A protein surface built from short helices and loops poses a mixed chemical problem: a binder has to cover nonpolar side chains without leaving the nearby charges and backbone groups cut off from water and unpaired. The site considered here was such a surface, on the UPF0260 protein Rleg2_0895, and the binders were a series of nanobody (VHH) mutants. All structures and binding outcomes came from computation, and none was measured in an experiment.

Target sequence: MNDLPFWKRKTLAEMTVAEWESLCDGCGLCCLNKIEEWDSGDIYFTSVSCKLLDGESCRCSSYENRWDFVPDCVQLTKENVPDIAWLPPTCGYRLVNEGRDLYWWHPLISGDPETVHAAGISARGRTINENEIDIDDLEDYVVDWPLTVGEEKDEEEEEA

Starting nanobody: EVQLLESGGGLVQPGGSLRLSCAASGFTSNNATMSWVRQAPGKGPEWVSGIIWNDDNKYYADSVKGRFTISRDNSKNTLYLQMNSLRAEDTAVYYCARYDYDYDDDYEGEYYRGQGTLVTVSS

Modelled complex:
């Protein structure tokens, strides 16, 4: 009868810890270094990942203890998600907060943690670790792809 | 220990039907999504369908919508894929998979996949 999944029928506040954690699609995009423009407030993503991000697995290497290594690591909470303007357009936390459906490649939908990578959504293989660069050069690594993941182009290739 | 055992594959003509089964054992939690993934000869894995184990929400790849139906029988811990109107391009090894999202660790759930059952659609 009522076949809605928990993210469609519960508010964020009603979710269990397991349900909340499962909204993460594992894309790794929130672990990318960002630059905020002073006068506009615009957020620009870079291809430079947090030192703890494994660029192939897209997992934090010390997730449970990440604040011991990265004290200012952002924790996504039920309280702060509505206010975080830079969340990628495909982020499960953002989608649910906006009342939108999760995409087919999300592990909750596909049942497969690899589909986010196969769909071209994640940071896998697209990053350079911040330990490998001079952080003063961060502006040289600004990229657009974290903000455009999941978007379809308006025009298709017309030839088969 | 967790095991996923697929069965029901075989040779069928275009337009025919098959029902795949996946017997699951060793699970203690319903915080999971189960799915079917297929791999055609010489190609990478393709997700086919998924179901959230503890409710009735079912999802399908566009290539199979309207033709395939995923279902489960909780009393038997069995996942099914009813495949109708089969086409030659459905020929593949079909894998049953399960993603557990009940976390006490790295955020990433445990992923399990069976050994697969071959479906051949040929005239």
């Amino acid at each position: 009868m009522n076949d809605l999944p928990f993210w469609k029928r519960k508010t964020l506040a009603e979710m269990t810890v397991a349900e909340w954690e499962s909204l993460c699609d594992g894309c790794g995009l929130c672990c990318l270094n960002k630059i905020e423009e002073w006068d506009s407030g615009d957020i620009y993503f870079t291809s430079v990942s947090c030192k703890l991000l494994d660029g192939e697995s897209c997992r934090c290497s010390s997730y449970e203890n990440r604040w011991d290594f990265v004290p200012d690591c952002v924790q996504l909470t039920k309280e702060n998600v509505p206010d975080i303007a830079w969340l990628p357009p495909t982020c499960g936390y953002r989608l649910v907060n906006e009342g939108r459906d999760l995409y087919w490649w999300h592990p909750l939908i596909s049942g497969d943690p690899e589909t986010v990578h196969a769909a071209g959504i994640s940071a896998r293989g697209r990053t350079i670790n911040e330990n490998e660069i001079d952080i003063d050069d961060l502006e040289d690594y600004v990229v657009d792809w974290p903000l455009t993941v999941g978007e379809e182009k308006d025009e298709e290739e017309e030839e088969a | 220990e967790v095991q996923l055992l697929e069965s029901g594959g075989g040779l069928v003509q275009p337009g025919g039907s098959l029902r795949l089964s996946c017997a699951a054992s060793g699970f203690t939690s319903n915080n999971a999504t189960m799915s079917w993934v297929r791999q055609a000869p010489g190609k990478g894995p393709e997700w086919v369908s998924g179901i959230i184990w503890n409710d009735d929400n079912k999802y399908y790849a566009d290539s199979v919508k309207g033709r395939f139906t995923i279902s489960r029988d909780n009393s038997k811990n069995t996942l099914y894929l009813q495949m109708n109107s089969l086409r030659a391009e459905d020929t593949a090894v079909y894998y049953c998979a399960r993603y557990d999202y009940d976390y006490d660790d790295d955020y990433e759930g445990e992923y399990y996949r069976g050994q697969g059952t071959l479906v051949t659609v040929s005239s």

Residues were numbered sequentially along each chain, without an antibody numbering scheme. Each mutant was made from the running best, initially the starting nanobody, and compared with it.

The N57T/Y99I/Y107E mutant was predicted to bind more weakly than the start. It placed a β-branched threonine in CDR2 and exchanged two CDR3 tyrosines for an aliphatic and an acidic side chain. Neither the start nor this mutant could be placed reliably on the target, so the loss could not be traced to a contact.

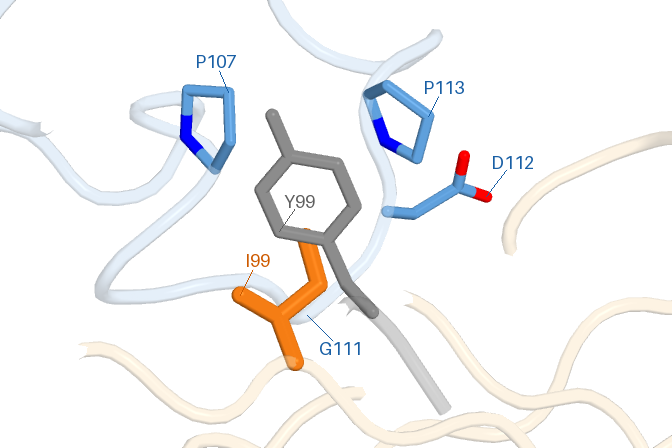
The Y99I swap near target Pro107, Gly111, Asp112 and Pro113, with the old side chain in gray, the new one in orange and target residues in blue. The close-ups each come from a single predicted structure, whose polar contacts are dashed; the text goes by what most predictions agree on, which may be fewer bonds.

With I52R, predicted affinity decreased. A compact hydrocarbon side chain in CDR2 became a long, positively charged one that is costly to remove from water. A preference for nonpolar character at this position was a plausible inference, although the binding geometry remained uncertain.

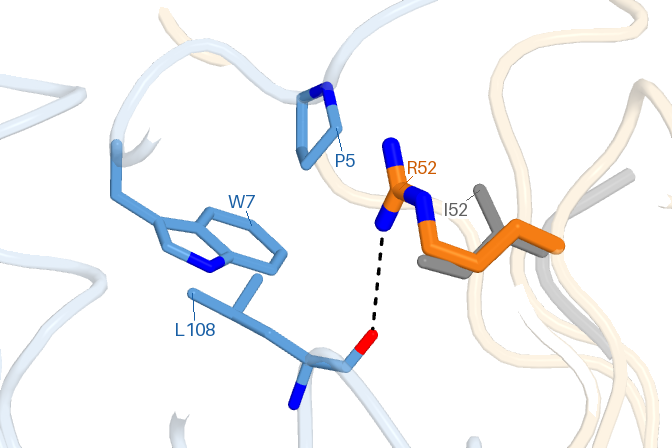
The I52R swap with target Pro5, Trp7 and Leu108, the old binder overlaid on the new pose.

D55P/Y99L/Y111L also lowered predicted affinity. Proline removed a charge and a backbone NH from CDR2, while two leucines replaced aromatic rings in CDR3. Either a constrained loop or the loss of flat packing surface could have been responsible, and there was no dependable model of the complex to distinguish them.

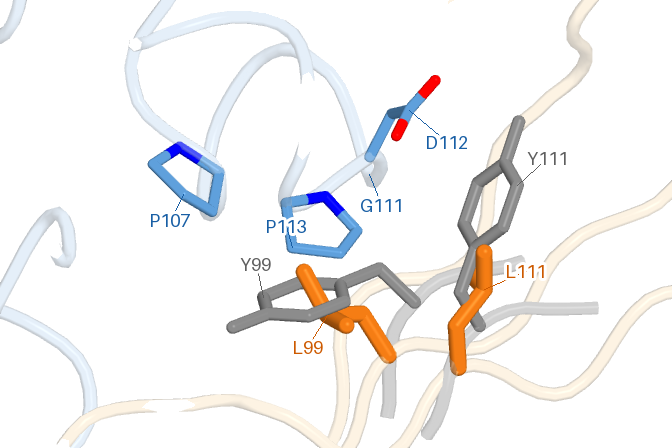
The Y99L and Y111L swaps near target Pro107, Gly111, Asp112 and Pro113.

I52L/D102N/D104E left predicted affinity essentially unchanged, and the start remained the running best. All three swaps were conservative: an isomeric side chain in CDR2, and in CDR3 one acid turned into its amide and another lengthened by a methylene. They appeared to be tolerated as a group, but the binder still had no well-defined position on the target.

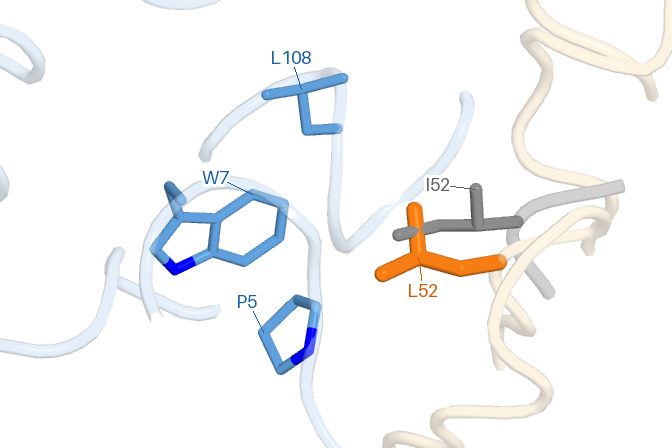
The I52L swap beside target Pro5, Trp7 and Leu108.

Weaker binding was predicted for N57T/Y99I/E108P. This mutant shared two swaps with the first and also replaced a CDR3 glutamate with a rigid proline. Its contacts could not be assigned. Every mutant lacking binder Tyr99 had so far fared worse, although accompanying swaps prevented any firm attribution.

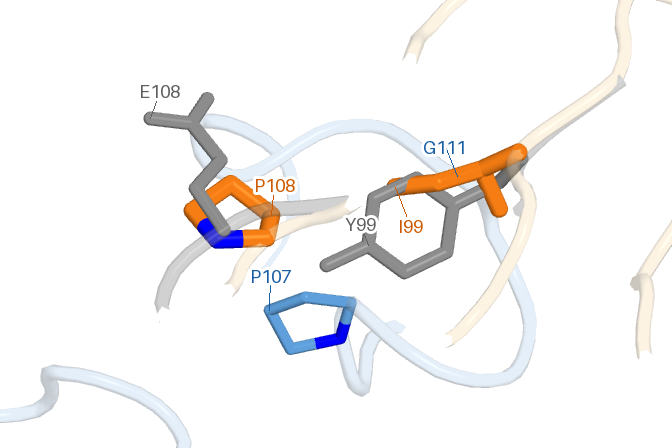
The Y99I and E108P swaps with target Pro107 and Gly111, the old binder overlaid on the new pose.

The single CDR1 swap T33D decreased predicted affinity. Threonine offers both a hydroxyl and a methyl group, whereas aspartate brought a strongly hydrated carboxylate to an already acidic set of loops. That charge may have been unwelcome, but the model was too uncertain to show where.

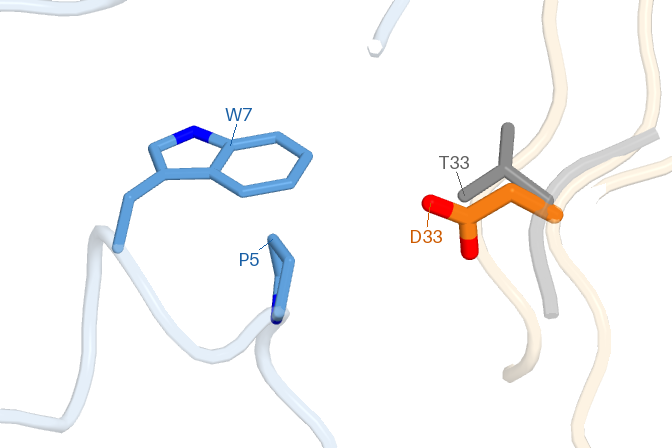
The T33D swap with target Pro5 and Trp7, the old binder superposed on the new pose.

G50F was likewise predicted to bind more weakly. It introduced a benzyl group at the beginning of CDR2, where there had been no side chain. Crowding of neighbouring residues was one possible cause, though no reliable contacts were available to support it.

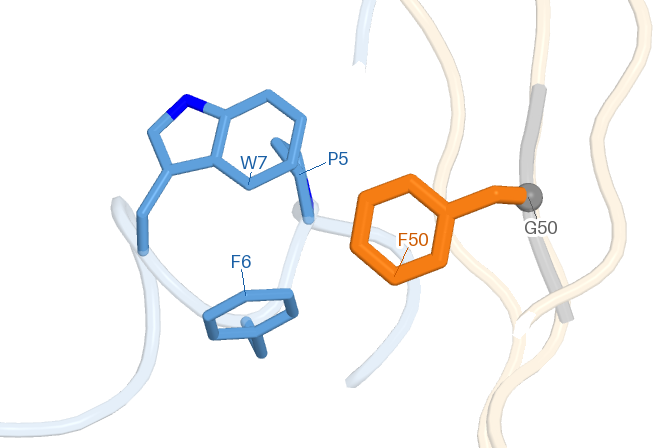
The G50F swap with target Pro5, Phe6 and Trp7, the old binder superposed on the new pose.

Y107E on its own made no appreciable difference to predicted affinity and was not retained at this point. The complex remained poorly defined. Tolerance of so large a chemical change suggested that the loss in N57T/Y99I/Y107E had come mainly from one or both of the other swaps.

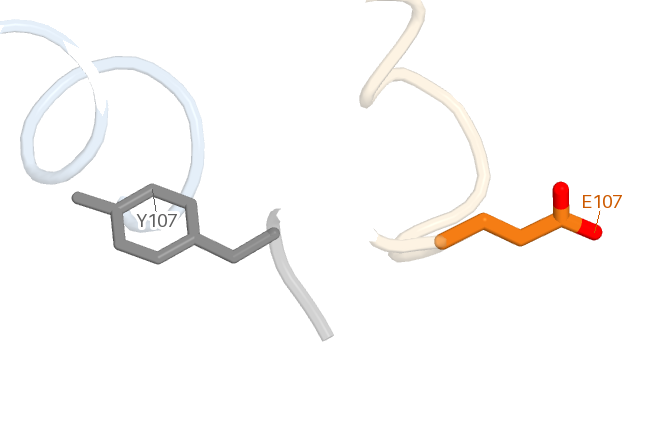
The Y107E swap, with the old binder overlaid on the new pose and no target residue near enough to draw.

The N54S mutant was predicted to bind more tightly and became the running best. Whereas the Asn54 binder had lacked a settled orientation, Ser54 in CDR2 lay against target Asp3 and formed a hydrogen bond to its backbone. The shorter side chain probably let CDR2 approach the target's N-terminal loop closely enough to pair with its main chain.

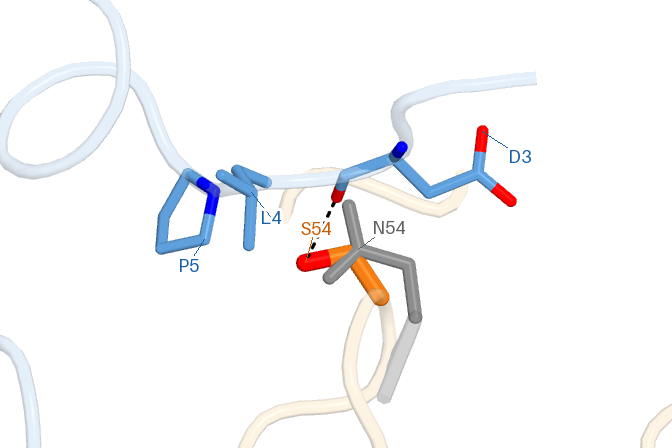
The N54S swap with target Asp3, Leu4 and Pro5, the old binder overlaid on the new pose.

S54H, at the same position, decreased predicted affinity. With histidine the binder could no longer be positioned with confidence, and the hydrogen bond to target Asp3 could not be assigned. An imidazole ring was presumably too bulky for this close approach, so serine was kept.

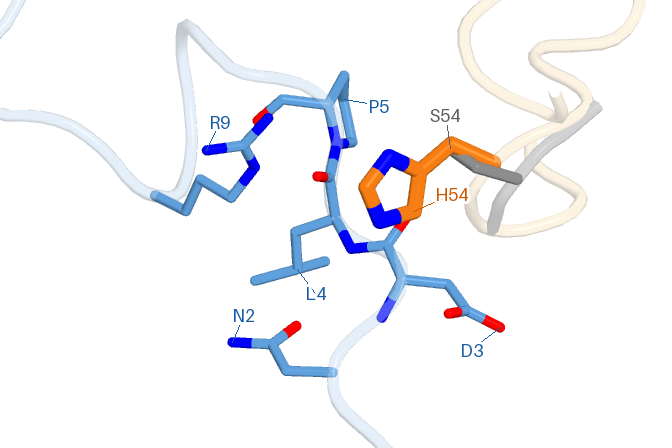
The S54H swap near target Asp3, Leu4, Pro5 and Arg9, the mutant overlaid on the earlier design's pose.

Y103F produced a large increase in predicted affinity and was carried forward with N54S. In CDR3, Tyr103 had rested against target Phe6, Ala18 and Glu19, and Phe103 kept only the contact with Ala18. Elsewhere, binder Ile52 gained packing against target Pro5 and Trp7, and binder Asp55 formed a main-chain hydrogen bond with the backbone of target Asp3. Packing was lost between binder Thr33 and target Ile109, binder Ser54 and target Asp3, and binder Tyr101 and target Pro5.

The local contacts alone did not explain so large a gain. Removing the hydroxyl may have spared the cost of burying a polar group against the target helix, while allowing CDR2 to seat more favorably.

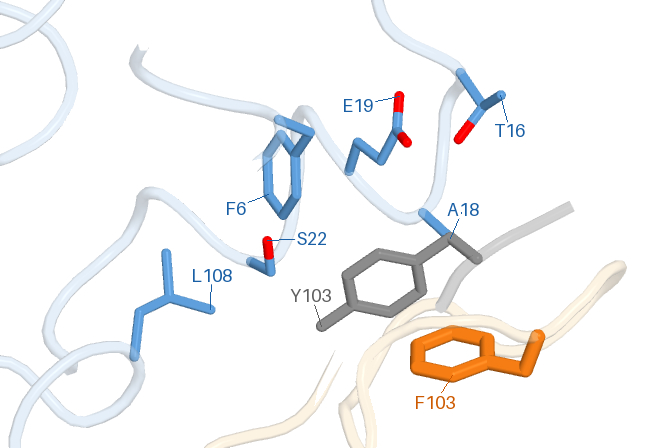
The Y103F swap among target Phe6, Ala18, Glu19, Ser22 and Leu108.

Predicted affinity fell sharply with S54Y. In the running best, Ser54 was hydrogen-bonded to the backbone of target Asp3, in part through its own main chain, whereas the tyrosine mutant had no trustworthy bound arrangement. Asparagine, histidine and tyrosine can all form hydrogen bonds, so their shared disadvantage relative to serine was most simply read as one of size.

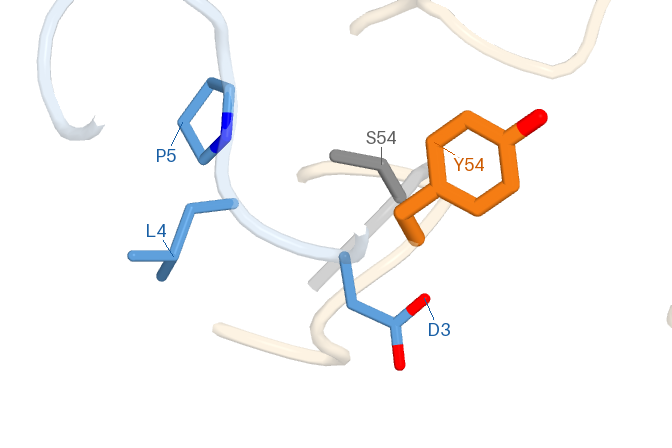
The S54Y swap beside target Asp3, Leu4 and Pro5.

The I52V mutant was predicted to bind more weakly. Binder Ile52 had spanned target Pro5, Trp7 and Ile109, linking two segments far apart in sequence. Valine, one carbon smaller, still met Pro5 and Trp7 but no longer reached Ile109, which binder Thr33 contacted instead. Taken with the arginine and leucine mutants, this suggested that the hydrophobic patch was best filled by a nonpolar side chain larger than valine.

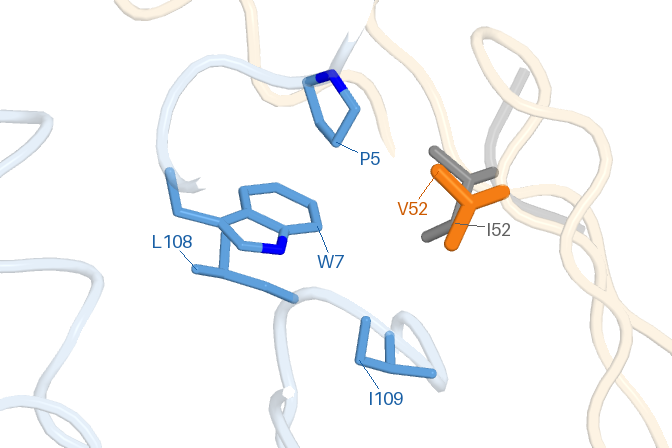
The I52V swap among target Pro5, Trp7, Leu108 and Ile109.

N31F in CDR1 reduced predicted affinity. Neither the asparagine nor the phenylalanine made a persistent contact with the target, but the binder shifted, and its Asp55 lost the main-chain hydrogen bond to target Asp3. The penalty therefore appeared to be indirect, with the added ring disturbing the fit while finding no partner of its own.

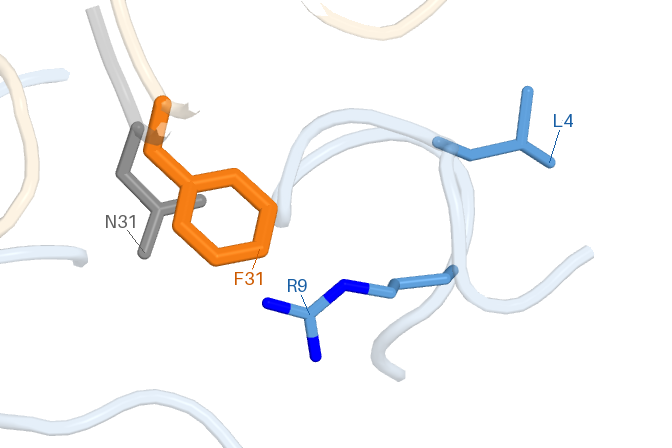
The N31F swap with target Leu4 and Arg9.

Y99I, now made alone, was predicted to bind far more weakly. Binder Tyr99 had lain across target Pro107, Leu108 and Gly111, and with isoleucine the complex lost its defined geometry. A broad ring can cover a proline and the exposed backbone around a glycine in a way that a short, branched side chain probably could not. This result isolated the importance of Tyr99 and was consistent with the losses in the earlier combined mutants that carried isoleucine or leucine there.

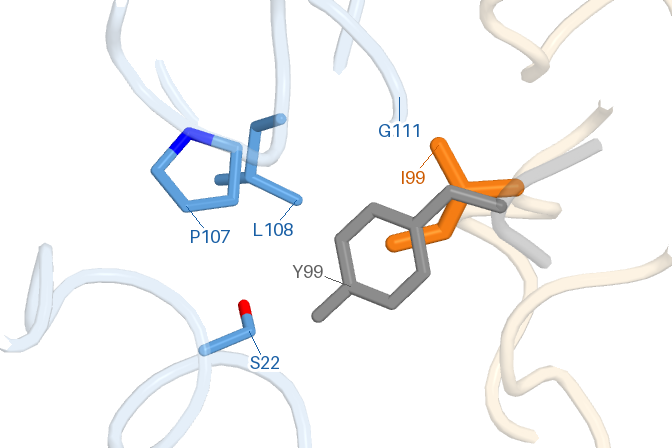
The Y99I swap among target Ser22, Pro107, Leu108 and Gly111.

With D56G/Y107E/G109P, predicted affinity increased, and all three swaps entered the running best. In CDR2, Asp56 had only grazed target Asn2, and Gly56 made no lasting contact. In CDR3, Tyr107 had packed against target Glu21, whereas Glu107 merely brushed target Ala18. Binder Pro109 came to rest on target Ser22, where the glycine had had no consistent partner. Binder Ser35 also moved its hydrogen bond from the backbone of target Ser110 to that of Gly111, while binder Asp55 gave up its packing with target Pro5 and its salt bridge to target Lys8.

Proline may have helped by adding surface and stiffening CDR3, and glycine may have eased a turn in CDR2. Neither swap was tested alone, however, and Y107E had been neutral only in the starting background, so the gain belonged to the set.

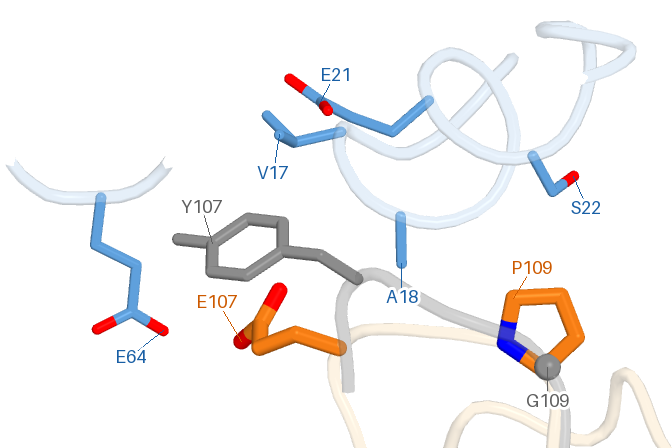
The Y107E and G109P swaps near target Val17, Ala18, Glu21 and Ser22.

E107S was predicted to bind about as tightly as the running best and was not adopted. Serine, like glutamate, made only glancing contact with target Ala18. This indifference to length and charge fitted a position at the solvent-facing rim of the interface.

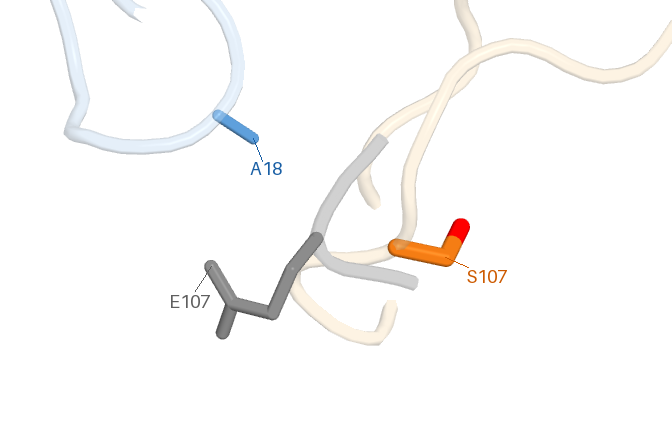
The E107S swap beside target Ala18.

The best design overall was N54S/D56G/Y103F/Y107E/G109P. It was predicted to bind far more tightly than the start, and its interface was modelled with confidence.

Final nanobody: EVQLLESGGGLVQPGGSLRLSCAASGFTSNNATMSWVRQAPGKGPEWVSGIIWSDGNKYYADSVKGRFTISRDNSKNTLYLQMNSLRAEDTAVYYCARYDYDFDDDEEPEYYRGQGTLVTVSS

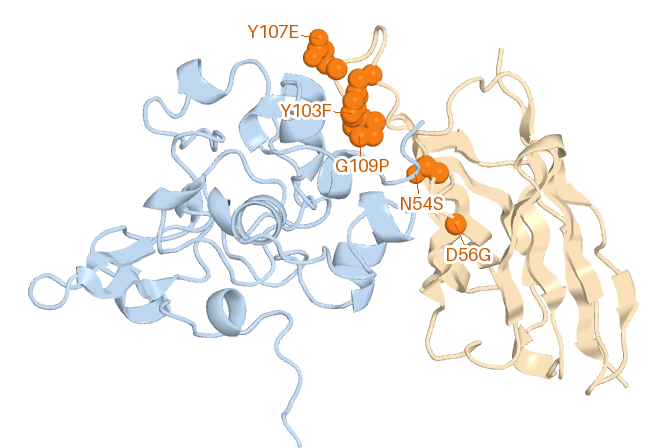
The whole final complex, with the target in pale blue, the binder in pale orange and side chains that differ from the start as orange spheres.

Taken together, the predictions favored a binder that covered this target's nonpolar patches and hydrogen-bonded to the backbone around them. CDR3 supplied much of the aromatic surface: Tyr99 lay on target Pro107, Leu108, Gly111 and Pro113, Tyr101 on target Phe6, Trp7 and Leu108, Phe103 on target Ala18 and Glu19, and Tyr111 on target Pro113. Framework Trp47 covered target Trp104, Ser110, Asp112 and Thr115. Binder Ile52 met target Pro5 and Trp7, binder Tyr59 met target Ile109, and binder Pro109 met target Ser22. The binder's small hydroxyl-bearing residues Thr33, Ser35 and Ser54 bonded to the backbone of target Leu108, Gly111 and Asp3, respectively. Several of these positions were never varied, so their roles rested on modelled contacts alone.

The clearest predicted preferences in the binder were for tyrosine at 99, phenylalanine over tyrosine at 103, a side chain as small as serine at 54, and an isoleucine-sized hydrocarbon at 52. Gly56 and Pro109 were favored as part of a set with Glu107, although position 107 itself accepted varied chemistry. The predictions argued against bulk at 31, 50 or 54, an acid at 33, a charged or shortened side chain at 52, and an aliphatic replacement for the ring at 99.